Student: The target is a DUF4369 domain-containing protein from Bacteroidota: MKKLQFILVICAAFILTSCYKSADIQVRNNISQVKIMDVKWGDIYIAGELLPGETSSKITVTSQEEKFPATHNISFVMSANDKYVYLETVCEYMLDEDQDLLIILEDTTRVQNPNQ
The starting binder is a nanobody: EVQLVESGGGLVQPGGSLRLSCAASGFTFSDAGLSWVRQAPGKGLEWIGRITQFEFTFYNPSLKSLVTISRDNSKNTLYLQMNSLRAEDTATYYCARDRPSGEFRLGYGDDEIDYWGQGTTVTVSS

Co-folded model of the target and the binder:
Amino acid sequence: MKKLQFILVICAAFILTSCYKSADIQVRNNISQVKIMDVKWGDIYIAGELLPGETSSKITVTSQEEKFPATHNISFVMSANDKYVYLETVCEYMLDEDQDLLIILEDTTRVQNPNQ
Amino acid sequence: EVQLVESGGGLVQPGGSLRLSCAASGFTFSDAGLSWVRQAPGKGLEWIGRITQFEFTFYNPSLKSLVTISRDNSKNTLYLQMNSLRAEDTATYYCARDRPSGEFRLGYGDDEIDYWGQGTTVTVSS
Repeated sequence: MKKLQFILVICAAFILTSCYKSADIQVRNNISQVKIMDVKWGDIYIAGELLPGETSSKITVTSQEEKFPATHNISFVMSANDKYVYLETVCEYMLDEDQDLLIILEDTTRVQNPNQ
Repeated sequence: EVQLVESGGGLVQPGGSLRLSCAASGFTFSDAGLSWVRQAPGKGLEWIGRITQFEFTFYNPSLKSLVTISRDNSKNTLYLQMNSLRAEDTATYYCARDRPSGEFRLGYGDDEIDYWGQGTTVTVSS
């Protein structure tokens, strides 16, 4: 009886810890001529601003925020001549549990304005 | 009919400056991305830069300090300002329209070009 109860407690603890999942994500702005702002992966905020060549802080994404694996584009805002334009990458990026993902935006990265 | 007509070319001394114009017609100018491309005698095409419909500009890194691209949507005109001109800047300069698409790049290099102007010749000579 006591050994069986102890085993159930250990199994419950394992079940709880195995349900918690996380991954890390960063974005690097290698678009050589562009500052990007309000950088997000899906709904996850990554950085308020990335200058050319900057890499964001590491952001931990948990199973409370996403169901792994999760796949989203990178979205951001650019400004030119006092106008702000919302853009997103055409490609999407998958983040799975226990990954440490670095997304690099480059001069060849294709973007779109989802609002046309 | 889409038309792109470059003007402002000619002879200029080394160290001089020149502004090229490209008059556009036959399409909604404010919705289009536009590029400048040049071809020196006996050489291949060299992409100079582009301006998007959102007025973002992207330049060939080797020319970035020498050129400025702008547009005036009220006049349907694209501009190329060139400074500190050198003999190697002697070329035919072309205005070009990027193929209309929802997708584009934010960096150096041509997007798909679907219309070209006839070109204007710039000669830099002492």
Where do they meet?

Tutor: The binder's CDR2 and CDR3 loops cover target strands carrying Phe76, Met78, Val85 and Leu87, plus loops around Gln33 and Arg110. Numbering is sequential along each chain, not by an antibody scheme. Every structure and outcome here is computed rather than measured.

Student: The first round mutates binder phenylalanine 104 to serine. The phenylalanine rests against target Leu87 and Val111 and pairs backbones with Val111. What happens to binding?

Tutor: It likely goes down, so the start remains the incumbent, our best design so far. Ser104 keeps the backbone hydrogen bond but loses the packing, and binder Glu55 and Glu103 lose hydrogen bonds. New contacts elsewhere apparently cannot replace the ring's nonpolar surface.

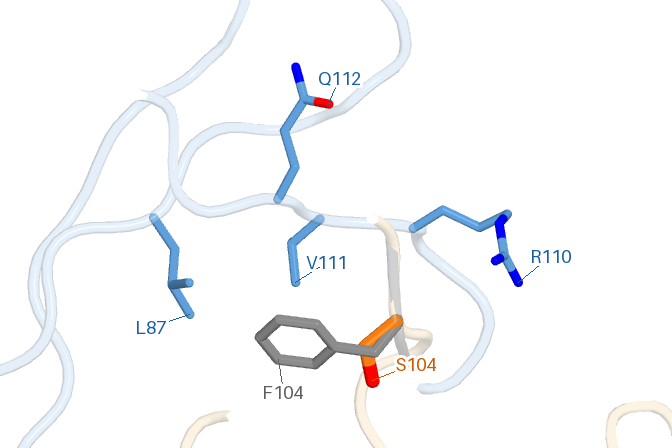
Phenylalanine 104 to serine, with the old side chain gray, the new one orange, and target Leu87, Arg110 and Val111 blue. Dashes in these pictures mark polar contacts in a single prediction; the discussion ignores those that don't recur across predictions.

Student: Say we mutate that same phenylalanine 104 to aspartate. Gain, loss, or no real change?

Tutor: A large predicted loss, with no dependable bound arrangement. Burying a charge against target Leu87 and Val111 probably costs too much, since aspartate must shed its water.

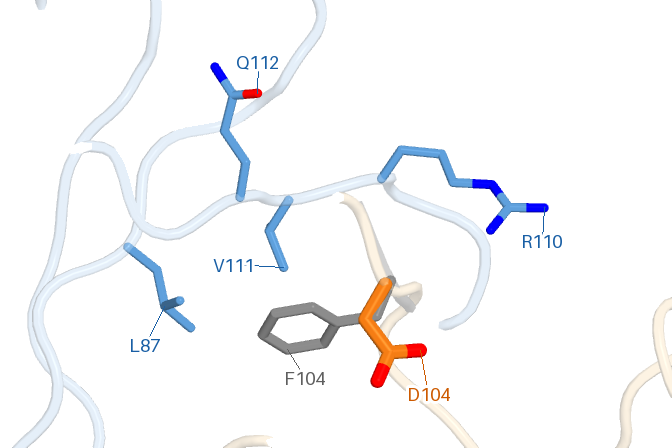
Phenylalanine 104 to aspartate, beside target Leu87 and Val111.

Student: Binder Arg105 touches target Thr108 and lies near the similarly charged target Arg110. For arginine 105 to glutamate, which way does binding move?

Tutor: Downward, in the prediction. Glu105 still touches Thr108 and removes the repulsion, but binder Asp111 loses its salt bridge to Arg110, and binder Phe54 and Leu106 lose some packing. Those losses may outweigh the relief.

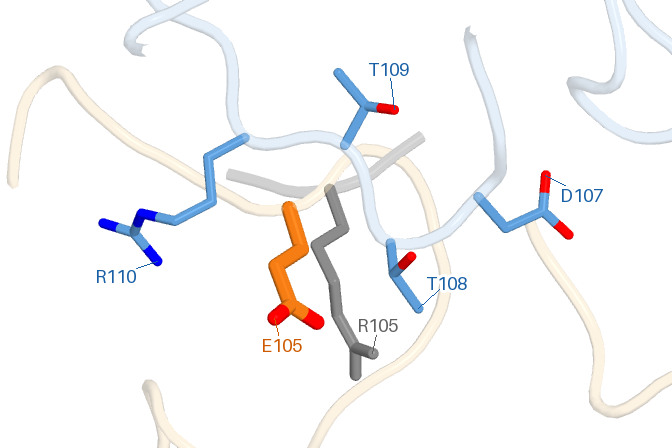
Arginine 105 to glutamate, near target Thr108 and Arg110.

Student: Back at the ring against target Leu87 and Val111, is phenylalanine 104 to tyrosine expected to keep, gain or lose binding?

Tutor: It is likely to lose a great deal, and its placement becomes uncertain. Tyrosine adds only a hydroxyl, which suggests this spot lacks either room or a partner for a polar group.

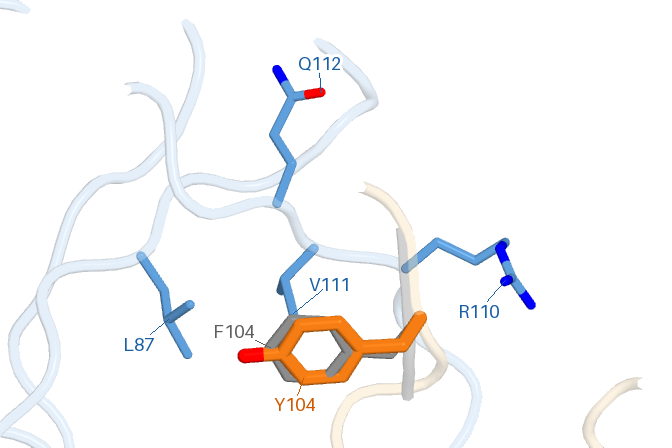
Phenylalanine 104 to tyrosine, beside target Leu87 and Val111.

Student: Binder Gly102 only grazes target Val111, Gln112 and Asn113. What happens with glycine 102 to phenylalanine?

Tutor: Binding likely falls sharply. There is no trustworthy pose to inspect, but a rigid, bulky ring may crowd the target or distort CDR3.

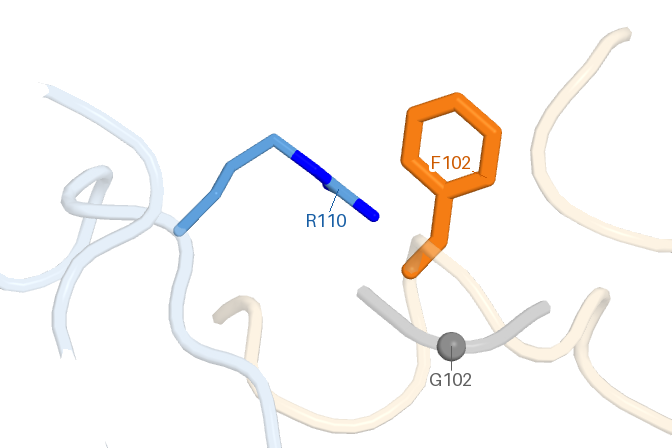
Glycine 102 to phenylalanine, overlaid on the incumbent's pose near target Arg110.

Student: Say we change glycine 102 to lysine instead. Gain, loss, or neither?

Tutor: No real change is predicted, and the incumbent keeps glycine. Lys102 skims the same residues, while binder Phe56 slips off target Ser79. Glycine thus seems dispensable, and flexible lysine may bend toward solvent where a ring cannot.

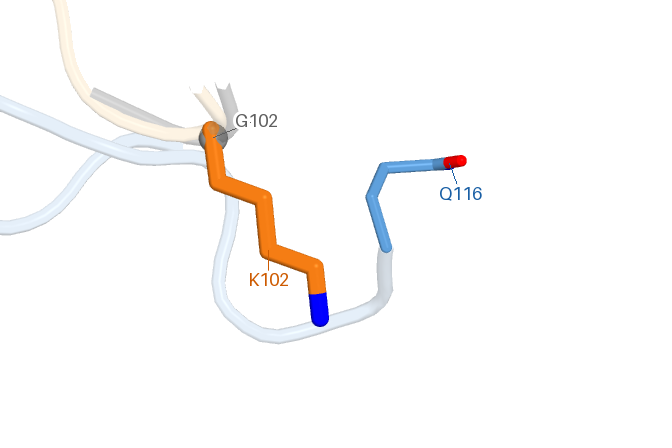
Glycine 102 to lysine, shown with target Gln116.

Student: Binder Tyr59 hydrogen-bonds through its backbone to target Gln33. Does tyrosine 59 to glutamate shift binding either way?

Tutor: No clear shift is predicted, so tyrosine stays. Glu59 only brushes Gln33, suggesting that the hydrogen bond contributes little here.

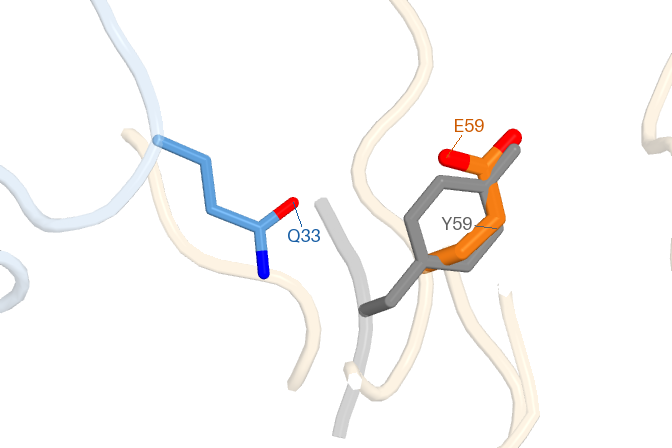
Tyrosine 59 to glutamate, beside target Gln33.

Student: Binder Glu103 lies against target Val90 and holds target Arg110 by a salt bridge and a backbone hydrogen bond. Should glutamate 103 to tyrosine keep, gain or lose binding?

Tutor: It is likely to lose binding. Tyr103 contacts target Val90 and Gln112 but gives up both links to Arg110, and the new packing probably does not repay that.

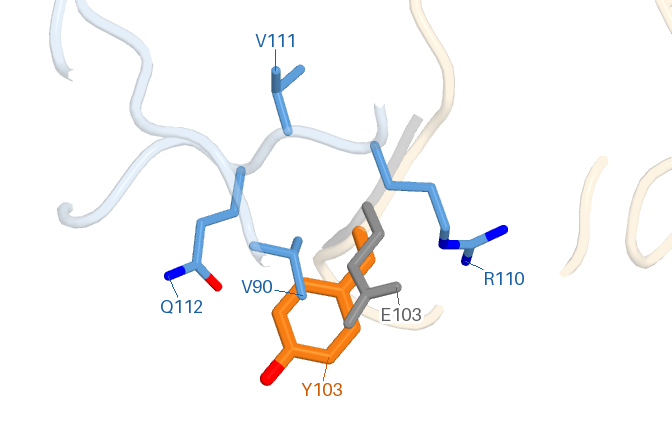
Glutamate 103 to tyrosine, among target Val90, Arg110 and Gln112.

Student: Binder Phe56 spans target Met78, Ser79, Ala80 and Val85. What happens with phenylalanine 56 to valine?

Tutor: Binding likely goes down, and no convincing pose emerges. Valine is still hydrophobic, but presumably too short to cover that stretch of the strands.

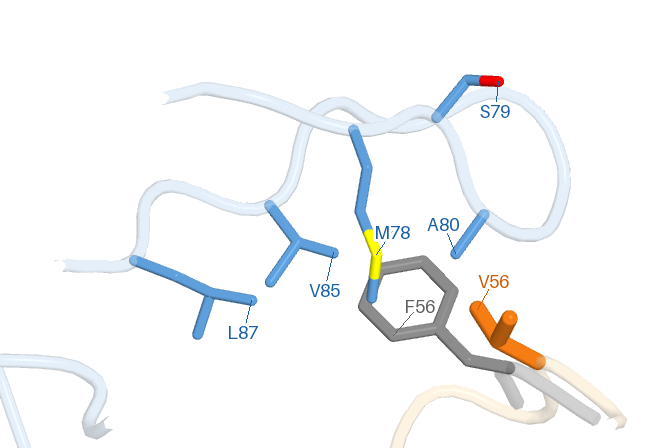
Phenylalanine 56 to valine, facing target Met78, Ser79, Ala80 and Val85.

Student: Binder Leu106 nestles among target Ile31, Phe76, Met78, Leu87 and Val111. Say we mutate leucine 106 to tyrosine. Gain, loss, or little change?

Tutor: A large predicted loss, leaving the binding geometry unresolved. This hydrophobic pocket probably cannot accommodate a longer side chain with a polar tip.

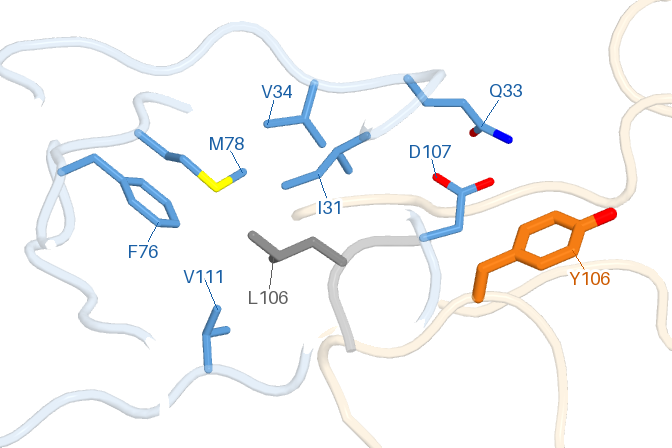
Leucine 106 to tyrosine, overlaid on the incumbent's pose among target Ile31, Phe76, Met78 and Val111.

Student: This round takes glutamate 103 to tryptophan, again replacing the partner of target Val90 and Arg110. Which way does binding move?

Tutor: Upward: predicted binding improves, and this becomes the incumbent. Trp103 lies against both Val90 and Arg110, and binder Phe58 picks up target Gln33, although the salt bridges to Arg110 disappear and binder Phe56 leaves target Ser79. Aromatic faces can pair well with arginine, and the broad indole reaches Arg110 where tyrosine does not, which may explain the difference.

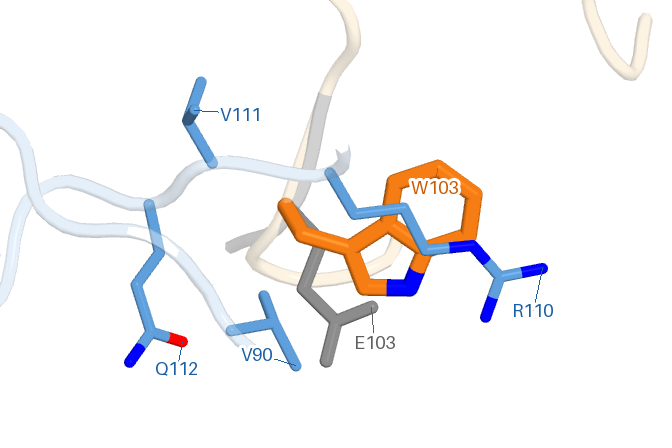
Glutamate 103 to tryptophan, beside target Val90 and Arg110.

Student: With Trp103 carried forward, binder Phe58 touches target Gln33 and Val34. Is phenylalanine 58 to glutamine expected to keep, gain or lose binding?

Tutor: It is likely to lose heavily. Gln58 finds no lasting hold on the target. Binder Lys64 reaches Gln33 and binder Gly107 pairs backbones with target Asp107, but these apparently cannot replace a nonpolar contact at 58.

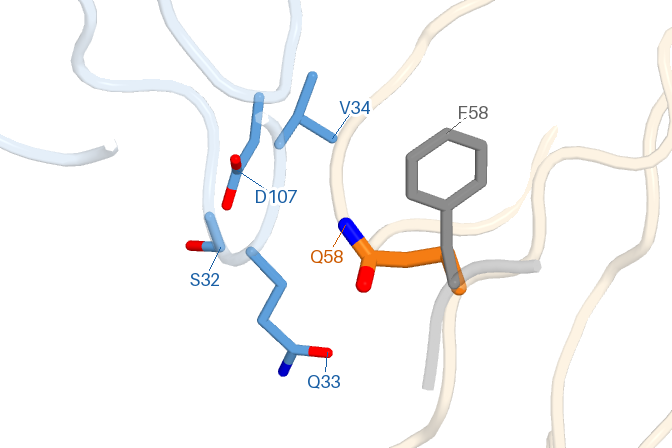
Phenylalanine 58 to glutamine, near target Gln33, Val34 and Asp107.

Student: At the same spot, what happens with phenylalanine 58 to leucine?

Tutor: Binding likely goes up, and Leu58 joins Trp103 in the incumbent. It stays against target Gln33, while binder Leu106 takes up target Val34. Binder Arg105 and Gly107 gain hydrogen bonds to the backbones of target Thr108 and Asp107, respectively. A smaller hydrophobic residue may let CDR3 settle closer. The Gly107 bond also appears with glutamine, so it cannot alone explain the gain.

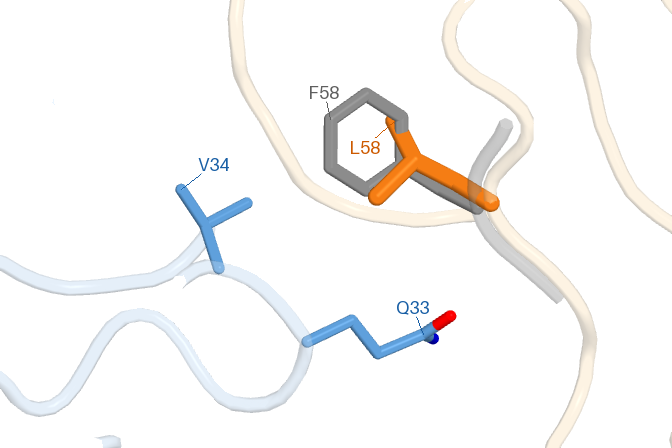
Phenylalanine 58 to leucine, beside target Gln33 and Val34.

Student: Say we now mutate tryptophan 103 to aspartate, replacing the ring on target Val90 and Arg110. Gain, loss, or no real change?

Tutor: A large predicted loss. Asp103 still touches Val90, and both it and binder Glu112 form salt bridges with Arg110, though binder Arg99 brings a positive charge nearby. Broad packing seems worth more here than charge pairing, which water can weaken.

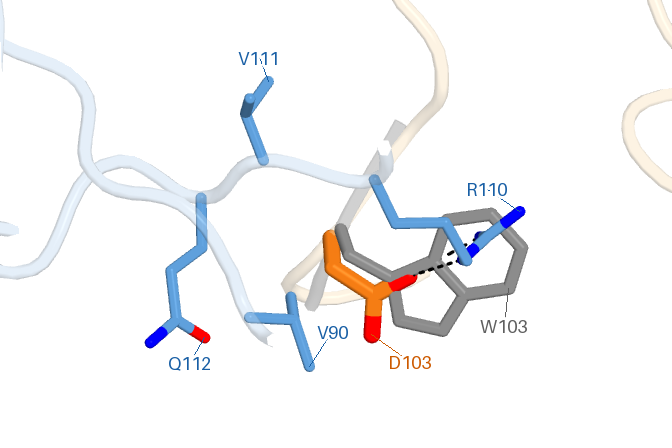
Tryptophan 103 to aspartate, beside target Val90 and Arg110.

Student: Binder Phe54 leans on target Val85. For phenylalanine 54 to leucine, what is the direction of any change?

Tutor: Downward: modelled binding weakens. Leu54 makes only glancing contact with target Val85, Leu87, Asn113 and Gln116. It probably lacks the ring's reach, and a new backbone hydrogen bond from binder Glu55 to target Asn81 does not appear to compensate.

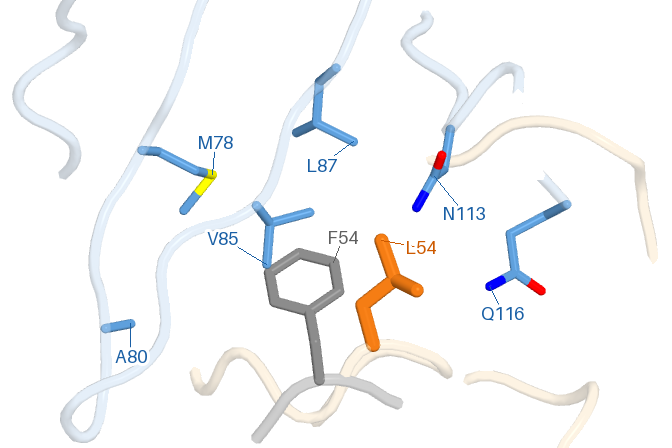
Phenylalanine 54 to leucine, near target Val85, Leu87, Asn113 and Gln116.

Student: Returning to the backbone link with target Gln33, should tyrosine 59 to serine keep, gain or lose binding?

Tutor: It is likely to lose binding, so the incumbent stands. Ser59 retains that hydrogen bond, and the contacts do not explain why serine costs something when glutamate, in the earlier design, does not.

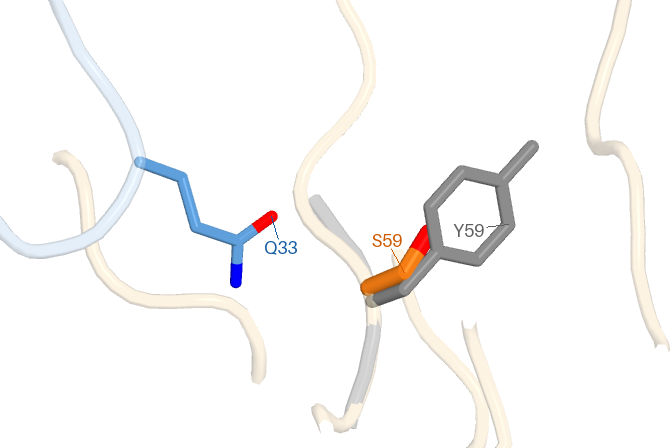
Tyrosine 59 to serine, beside target Gln33.

Student: Which design comes out best overall?

Tutor: The one combining glutamate 103 to tryptophan with phenylalanine 58 to leucine. It is predicted to bind far better than the start, with moderate confidence in its interface. Its sequence is: EVQLVESGGGLVQPGGSLRLSCAASGFTFSDAGLSWVRQAPGKGLEWIGRITQFEFTLYNPSLKSLVTISRDNSKNTLYLQMNSLRAEDTATYYCARDRPSGWFRLGYGDDEIDYWGQGTTVTVSS

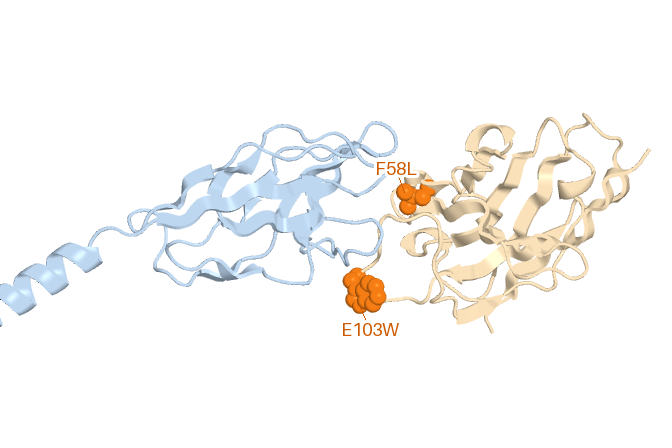
The final complex, with the target pale blue, the binder pale orange, and the changed side chains, Leu58 and Trp103, as orange spheres.

Student: So what does this target want from a binder?

Tutor: The predictions favor closely fitted hydrophobic side chains, supported by backbone hydrogen bonds. In CDR3, that means phenylalanine at 104 against target Leu87 and Val111, leucine at 106 in the pocket around target Phe76 and Met78, and tryptophan at 103 across target Val90 and Arg110. In CDR2, they favor phenylalanines at 54 and 56 over the strands, and the more compact leucine at 58 beside target Gln33.

They disfavor polar replacements at binder positions 58, 104 and 106, including tyrosine at the latter two, as well as smaller side chains at 54 and 56, phenylalanine at 102 and serine at 59. Nor do they reward simply matching the charge of target Arg110: arginine fares better than glutamate at binder position 105, and tryptophan better than either acid at 103.